# Editing a minibinder against a Rhynchospora leucine-rich repeat protein

Target, an R13L1/DRL21-like LRR repeat region domain-containing protein from Rhynchospora, possibly a single domain of it: MYADSRALSLISDIGQLTDLQELNVFHVRKERGYKITELKNMRMLSGELRIMGIENVSNKEEARDANLTEKKNIDILGLYHEPSNKPDSREILQALQPHPDLKELIISGYEGCSLPEWFQELTSIQKIIVENCPKLESMAGLPPILEKLSIQKCSKELMEQCSEIGAQWLNIKHVQRIFVGEQQIK

Starting minibinder, 70 residues: GLSKKELLIEIIEIAKEMPSKKEKKILLRLLIKRLSKYIDPDRKDEFKRLLKENDEELQEEIEEVIEEIN

A model of the two together, with the target as the first chain:
């Protein structure tokens, strides 16, 4: 069983592999050699990248130094946050803007009240999954062209507002397919 | 949770797929750095034997990395 590529996430200083194309999973830690800044010069990363432990990013400068905007070959990006109650969750996510050629985005555990502004810069995006975002109050700011949106395990209020008669409908109705929880509503 | 043996095997297989000898050598050094925290001097020969048994194609590169560490 070699489908599990988590081995690289256990290696300190992985950012020295500037030509690496397949990393798949990166676990952010506060320890030297495991910070999100290891990604800075890994410009050849391609395919899918799931970044775990976003709550361990110290500040927006560290987040920006991950240089996700330069990783033009990544098609699927997942940003995973565990509960931390840190006050700068939106500033951190705002600094994690990916390359506009991204096709799929997963935001999990985000503790901000609103979506990052760069969602509108995702001109090639096809699918967005927003899950387990307990303080998210609005779906405003989605990309203008989007094939699929999935909203899961968010607040009861937000999820109820994502119906055809709900307050969020004007923010999501342009999306071709919409899933809220287990139900397809469009 | 990977065991030391599982980590060794998986990293060696990743290194075999790498197109650059330079990148292979860097990865192997990082692997040895990670594993050396858990290897005592009395088991050094066992560690070398395990490395050789799991990647004959990279044996020369592994031996070079081990000697540079010493």

The site lies near the target's N-terminus, where Ala7, Leu8, Leu10, Ile11 and Leu17 offer a hydrophobic surface alongside acidic Asp13 and Asp19. The binder's first helix covers the stretch from Ala7 to Ile11, and its second runs from Leu10 to Asp19.

All structures and binding changes here are computed predictions, not observations. Each design is built on and compared with the best so far, called the parent.

## The two contact helices

The first design changes glutamate 10 to phenylalanine and glutamate 23 to methionine, and is predicted to be a far worse binder than the parent. Binder Glu10 lies against target Ala7, and binder Glu23 against target Leu17 and Asp19. Removing an acid beside Asp19 should ease repulsion, but the variant cannot be placed reliably, so the cause stays open.

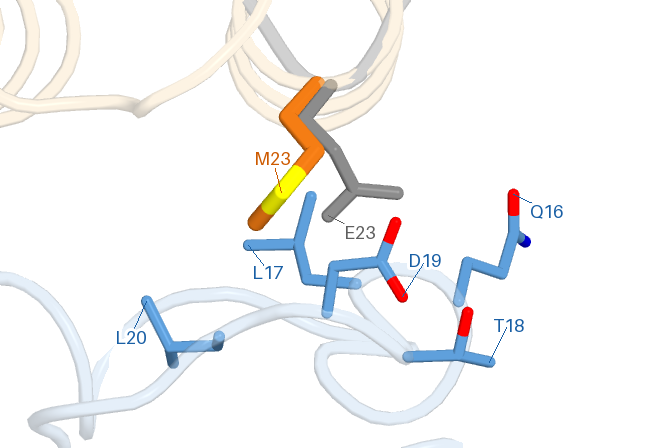
Glutamate 23 to methionine near target Leu17 and Asp19, with the old side chain gray, the new one orange and target residues blue. In every panel, a dashed line is a polar contact in that particular model; only those that persist from model to model count as bonds in the text.

With leucine 2 to isoleucine and isoleucine 11 to phenylalanine in place, predicted binding is much weaker. In the parent, binder Leu2 touches target Ala7 and Leu10, while binder Ile11 nestles among target Ala7, Leu8 and Ile11. A ring may crowd that spot, though no dependable complex emerges to show it.

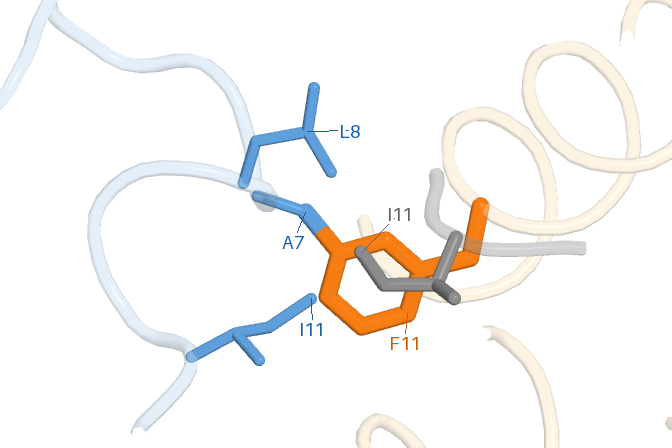
Isoleucine 11 to phenylalanine beside target Ala7, Leu8 and Ile11.

Changing glutamate 13 to lysine and arginine 34 to glutamate gives a tighter modelled grip. Binder Lys13 reaches target Ala3, where the glutamate had no lasting partner. Binder Glu34 still leans on target Ile11, but trades the arginine's hydrogen bond to the target's Leu10 backbone for one to target Tyr34. Binder Leu7 also gains target Ile11, while binder Glu10 leaves target Ala7. Either edit could be responsible, and both pass into the new parent.

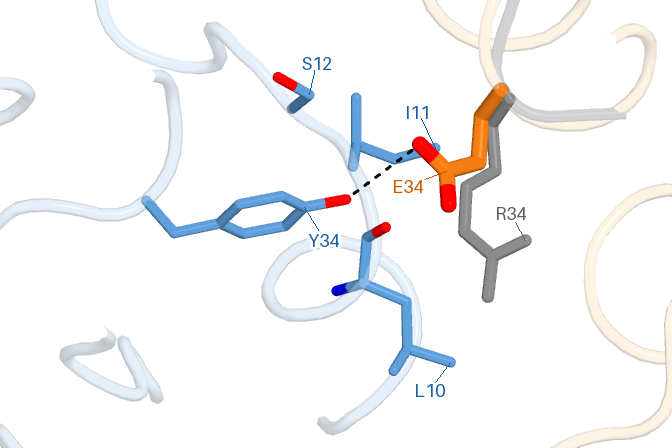
Arginine 34 to glutamate among target Leu10, Ile11, Ser12 and Tyr34.

## Along the second helix

Leucine 31 to phenylalanine with tyrosine 38 to histidine seems to hurt predicted binding. Binder Phe31 rests on target Ile11, which the leucine only grazed, and neither residue at binder position 38 engages the target. Binder Leu2 loses target Ala7 and Leu10, and binder Leu7 loses target Ile11. New first-helix contacts with target Ser5 and Arg6 suggest a shifted fit.

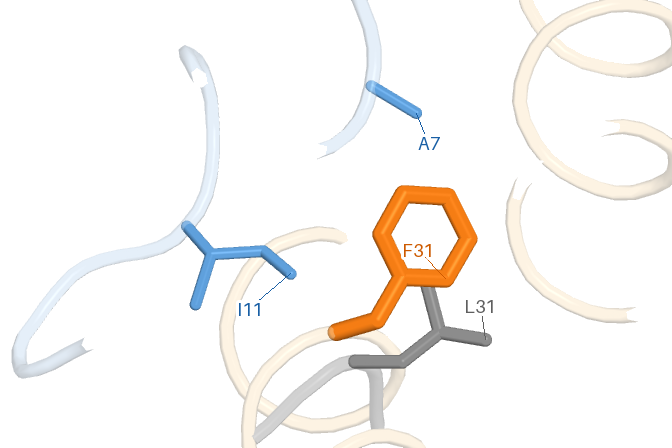
Leucine 31 to phenylalanine near target Ala7 and Ile11.

Leucine 27 to methionine with glutamate 34 to aspartate makes a worse binder in the prediction. Binder Met27 keeps target Leu17 and adds Leu8, but the shorter Asp34 only brushes target Ile11 and no longer bonds to Tyr34. Binder Leu2 and Leu7 lose the same contacts as in the previous design. These losses may outweigh the methionine's reach.

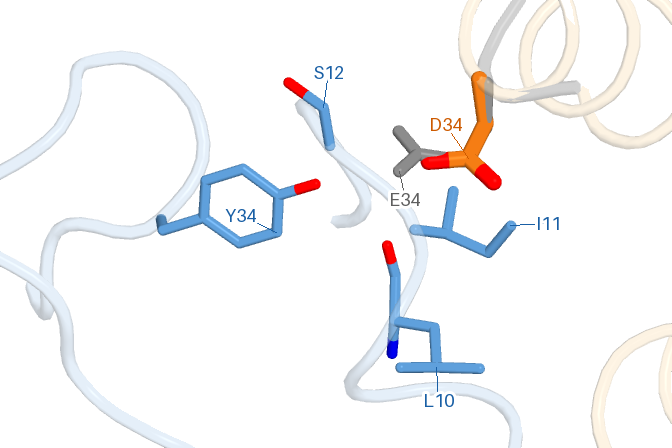
Glutamate 34 to aspartate beside target Leu10, Ile11 and Tyr34.

With leucine 31 to phenylalanine and glutamate 34 to isoleucine, computed binding is far weaker. Both binder positions face target Ile11, and isoleucine cannot hydrogen-bond to target Tyr34 as the glutamate does. The binder finds no convincing placement, so crowding and lost polarity remain guesses.

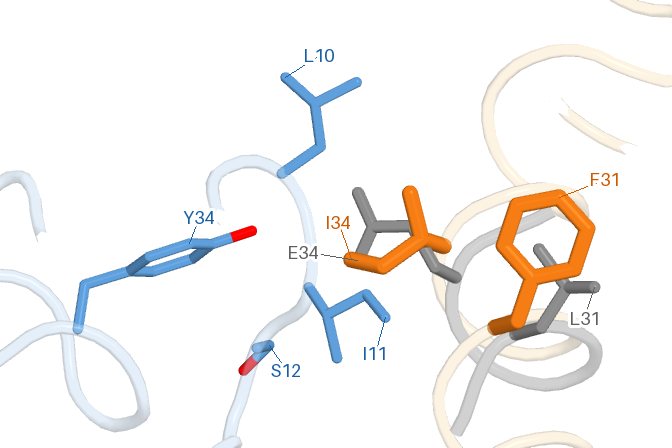
Leucine 31 to phenylalanine and glutamate 34 to isoleucine near target Ile11 and Tyr34.

After glutamate 23 to valine and leucine 27 to tyrosine, the predicted grip is much looser. Both original binder residues lie against target Leu17. Valine is short and less suited to a helix, and tyrosine brings bulk and a hydroxyl to a greasy patch, but the model is too uncertain to tell which matters.

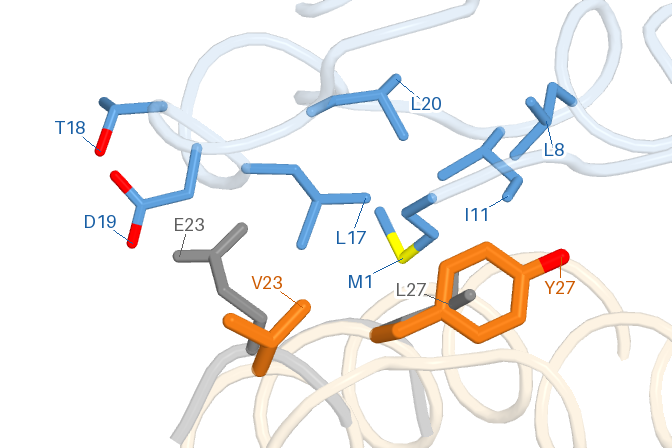
Glutamate 23 to valine and leucine 27 to tyrosine near target Leu8, Leu17 and Asp19.

Glutamate 34 to serine with arginine 43 to glutamate looks roughly neutral for predicted binding. Binder Ser34 stays against target Ile11 and hydrogen-bonds to the backbone of target Ser12 instead of Tyr34. Binder position 43, in the third helix, stays clear of the target. Binder Leu30 gains target Gln16, and binder Lys37 forms a salt bridge with target Glu31. The Tyr34 bond appears replaceable, but the parent stands.

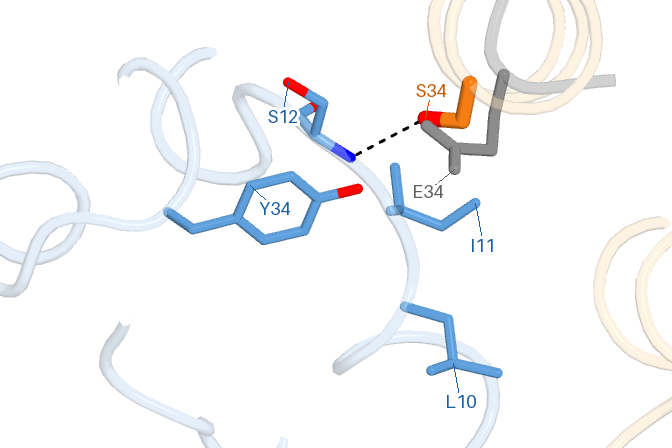
Glutamate 34 to serine among target Ile11, Ser12 and Tyr34.

## The target's N-terminus and hydrophobic patch

Glutamate 10 to leucine with glutamate 17 to methionine gives a far worse predicted binder. In the current parent, binder Glu10 touches target Ala3 and Asp4 and hydrogen-bonds to the Asp4 backbone, while binder Glu17 just skims target Met1. Leucine cannot make that bond, a plausible cost, although the variant's position is unresolved.

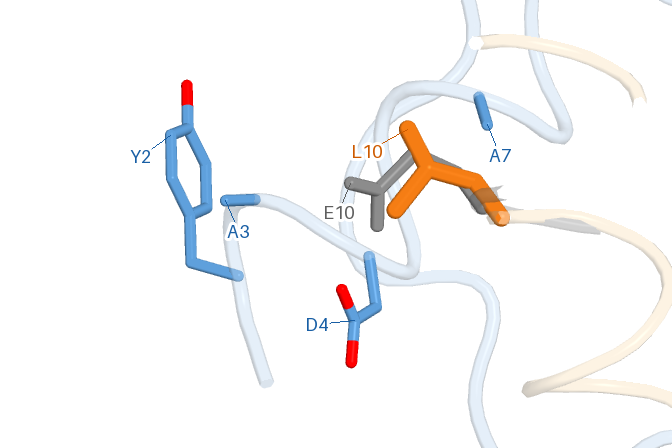
Glutamate 10 to leucine near target Ala3, Asp4 and Ala7.

With leucine 27 to tryptophan and glutamate 34 to valine, expected binding is much weaker. Tryptophan may be too large where binder Leu27 meets target Leu17, and valine gives up the bond to target Tyr34. There is no trustworthy complex to separate these possibilities.

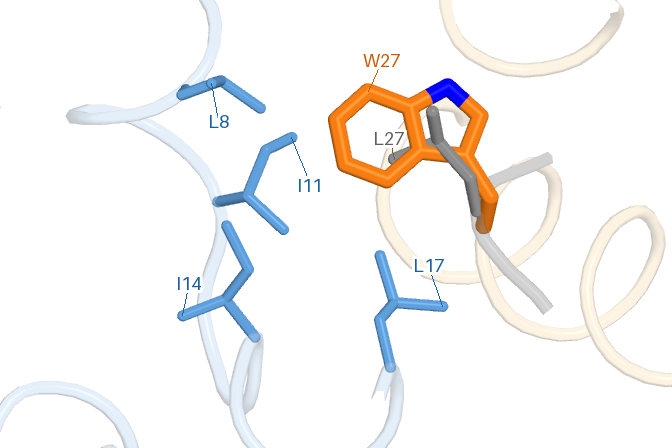
Leucine 27 to tryptophan near target Leu8, Ile11 and Leu17.

Glutamate 10 to aspartate with leucine 31 to phenylalanine leaves the modelled grip far looser. Binder Asp10 keeps the charge but loses target Ala3 and Asp4, only grazing Ala7. Binder Phe31 again meets target Ile11, and binder Leu2 and Leu7 slip as before, though binder Leu30 gains target Gln16. The drop exceeds that of the design pairing Phe31 with His38, suggesting that side-chain length matters at binder position 10.

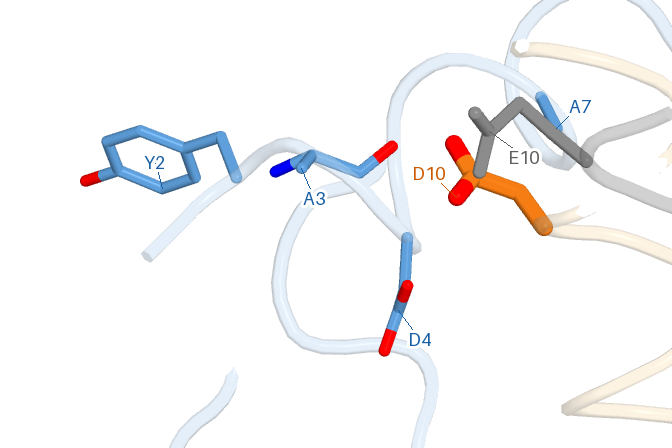
Glutamate 10 to aspartate near target Ala3, Asp4 and Ala7.

Leucine 27 to phenylalanine with leucine 31 to glycine appears to harm computed binding. Binder Phe27 extends from target Leu17 to Leu8 and Ile11, while Gly31, like the leucine, hardly reaches target Ile11. Binder Leu2 moves from target Ala7 and Leu10 to Arg6, binder Leu7 loses target Ile11, and binder Glu10 picks up target Ser5 and Ala7. The ring may shift the fit, or glycine may loosen the helix.

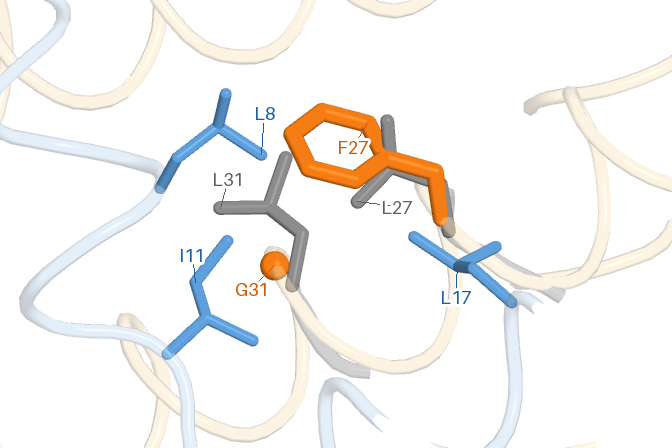
Leucine 27 to phenylalanine and leucine 31 to glycine near target Leu8, Ile11 and Leu17.

## Around the target's Leu10, Ile11 and Asp13

Isoleucine 14 to threonine with leucine 30 to tyrosine is predicted to make a much poorer binder. In the parent, binder Ile14 covers target Ala3 and Leu8, and binder Leu30 lies against target Ile11 and Asp13. Both edits add polarity to nonpolar contacts, which may explain the result, but the variant's placement is doubtful.

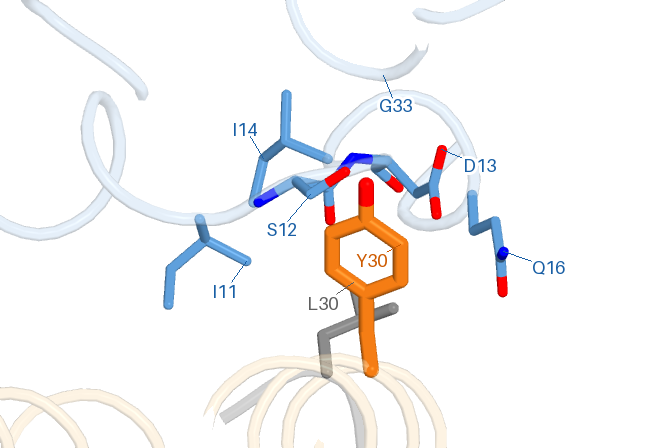
Leucine 30 to tyrosine, laid onto the parent's pose, near target Ile11, Asp13 and Gln16.

With glutamate 10 to aspartate and leucine 30 to lysine, predicted binding is far weaker. A lysine might pair with target Asp13, but it replaces the leucine covering target Ile11, and the aspartate may again fall short of the target's Asp4 backbone. No credible binding arrangement emerges to check either idea.

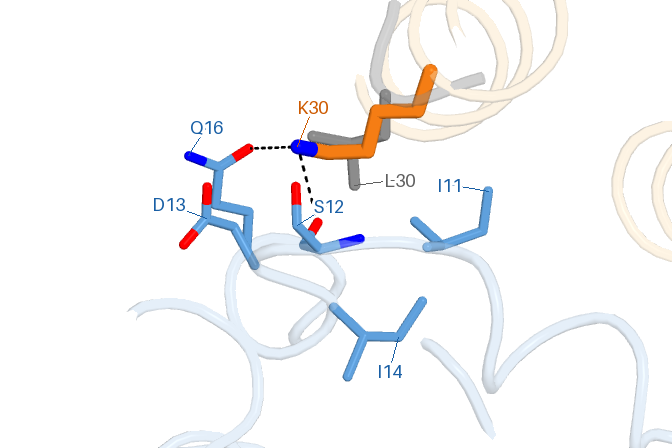
Leucine 30 to lysine near target Ile11, Ser12 and Asp13.

Lysine 4 to leucine with leucine 7 to lysine makes the predicted grip far tighter. Binder Leu4 meets target Leu10, where the lysine had no stable contact. Binder Lys7 keeps only target Ala7, giving up Leu10 and Ile11. Binder Leu8 and Ile11 now also close around target Leu10, and binder Glu10 regains target Ala7. Binder Leu2 lets go of the target, and binder Glu34 leaves target Ile11. Better burial of target Leu10 is a likely explanation, though neither edit is tested alone. Both are kept.

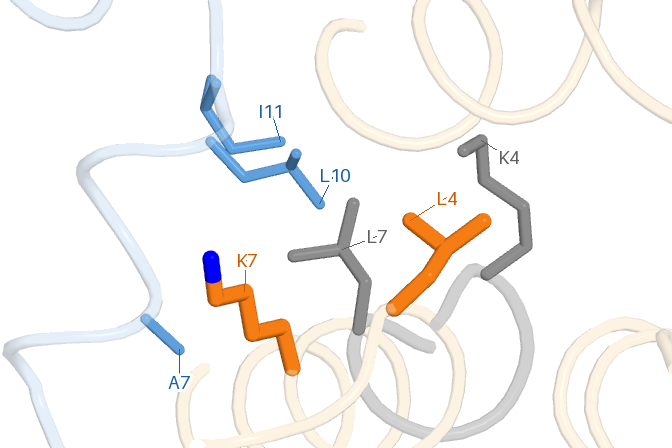
Lysine 4 to leucine and leucine 7 to lysine beside target Ala7, Leu10 and Ile11.

## What the target wants from a binder

The best design carries Leu4, Lys7, Lys13 and Glu34. It is predicted to bind far better than the start, with a confidently modelled interface.

Final sequence: GLSLKEKLIEIIKIAKEMPSKKEKKILLRLLIKELSKYIDPDRKDEFKRLLKENDEELQEEIEEVIEEIN

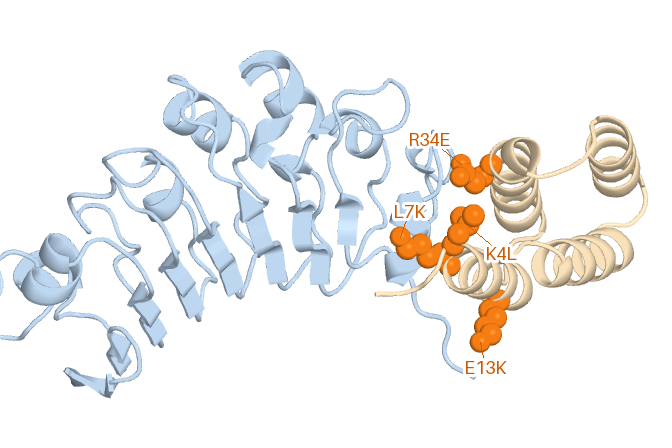
The whole final complex, with the target pale blue, the binder pale orange and side chains that differ from the start as orange spheres.

The predictions favor aliphatic side chains over the target's hydrophobic patch. Binder Leu4, Leu8 and Ile11 surround target Leu10, binder Ile11, Ile14 and Leu27 cover target Leu8, binder Ile26 and Leu27 meet target Leu17, and binder Leu30 rests on target Ile11. Binder Leu2's contacts, lost in several poorer designs, appear dispensable in this arrangement.

At the rim, the predictions favor polar side chains with reach. Binder Glu10 bonds to the target's Asp4 backbone and binder Glu23 to its Asp19 backbone, despite the neighbouring like charge. Binder Arg29 bonds to target Gln16, and binder Lys33 pairs with target Asp13. Binder position 7 accepts lysine alongside Leu4, and position 34 accepts glutamate or, in the one design tried, serine.

The predictions disfavor designs with aromatic rings at binder positions 11, 27, 30 or 31, hydrophobic replacements at 10, 23 or 34, aspartate at 10 or 34, or polar residues at 14 or 30. Because every edit comes paired with another, these are patterns rather than verdicts on single residues.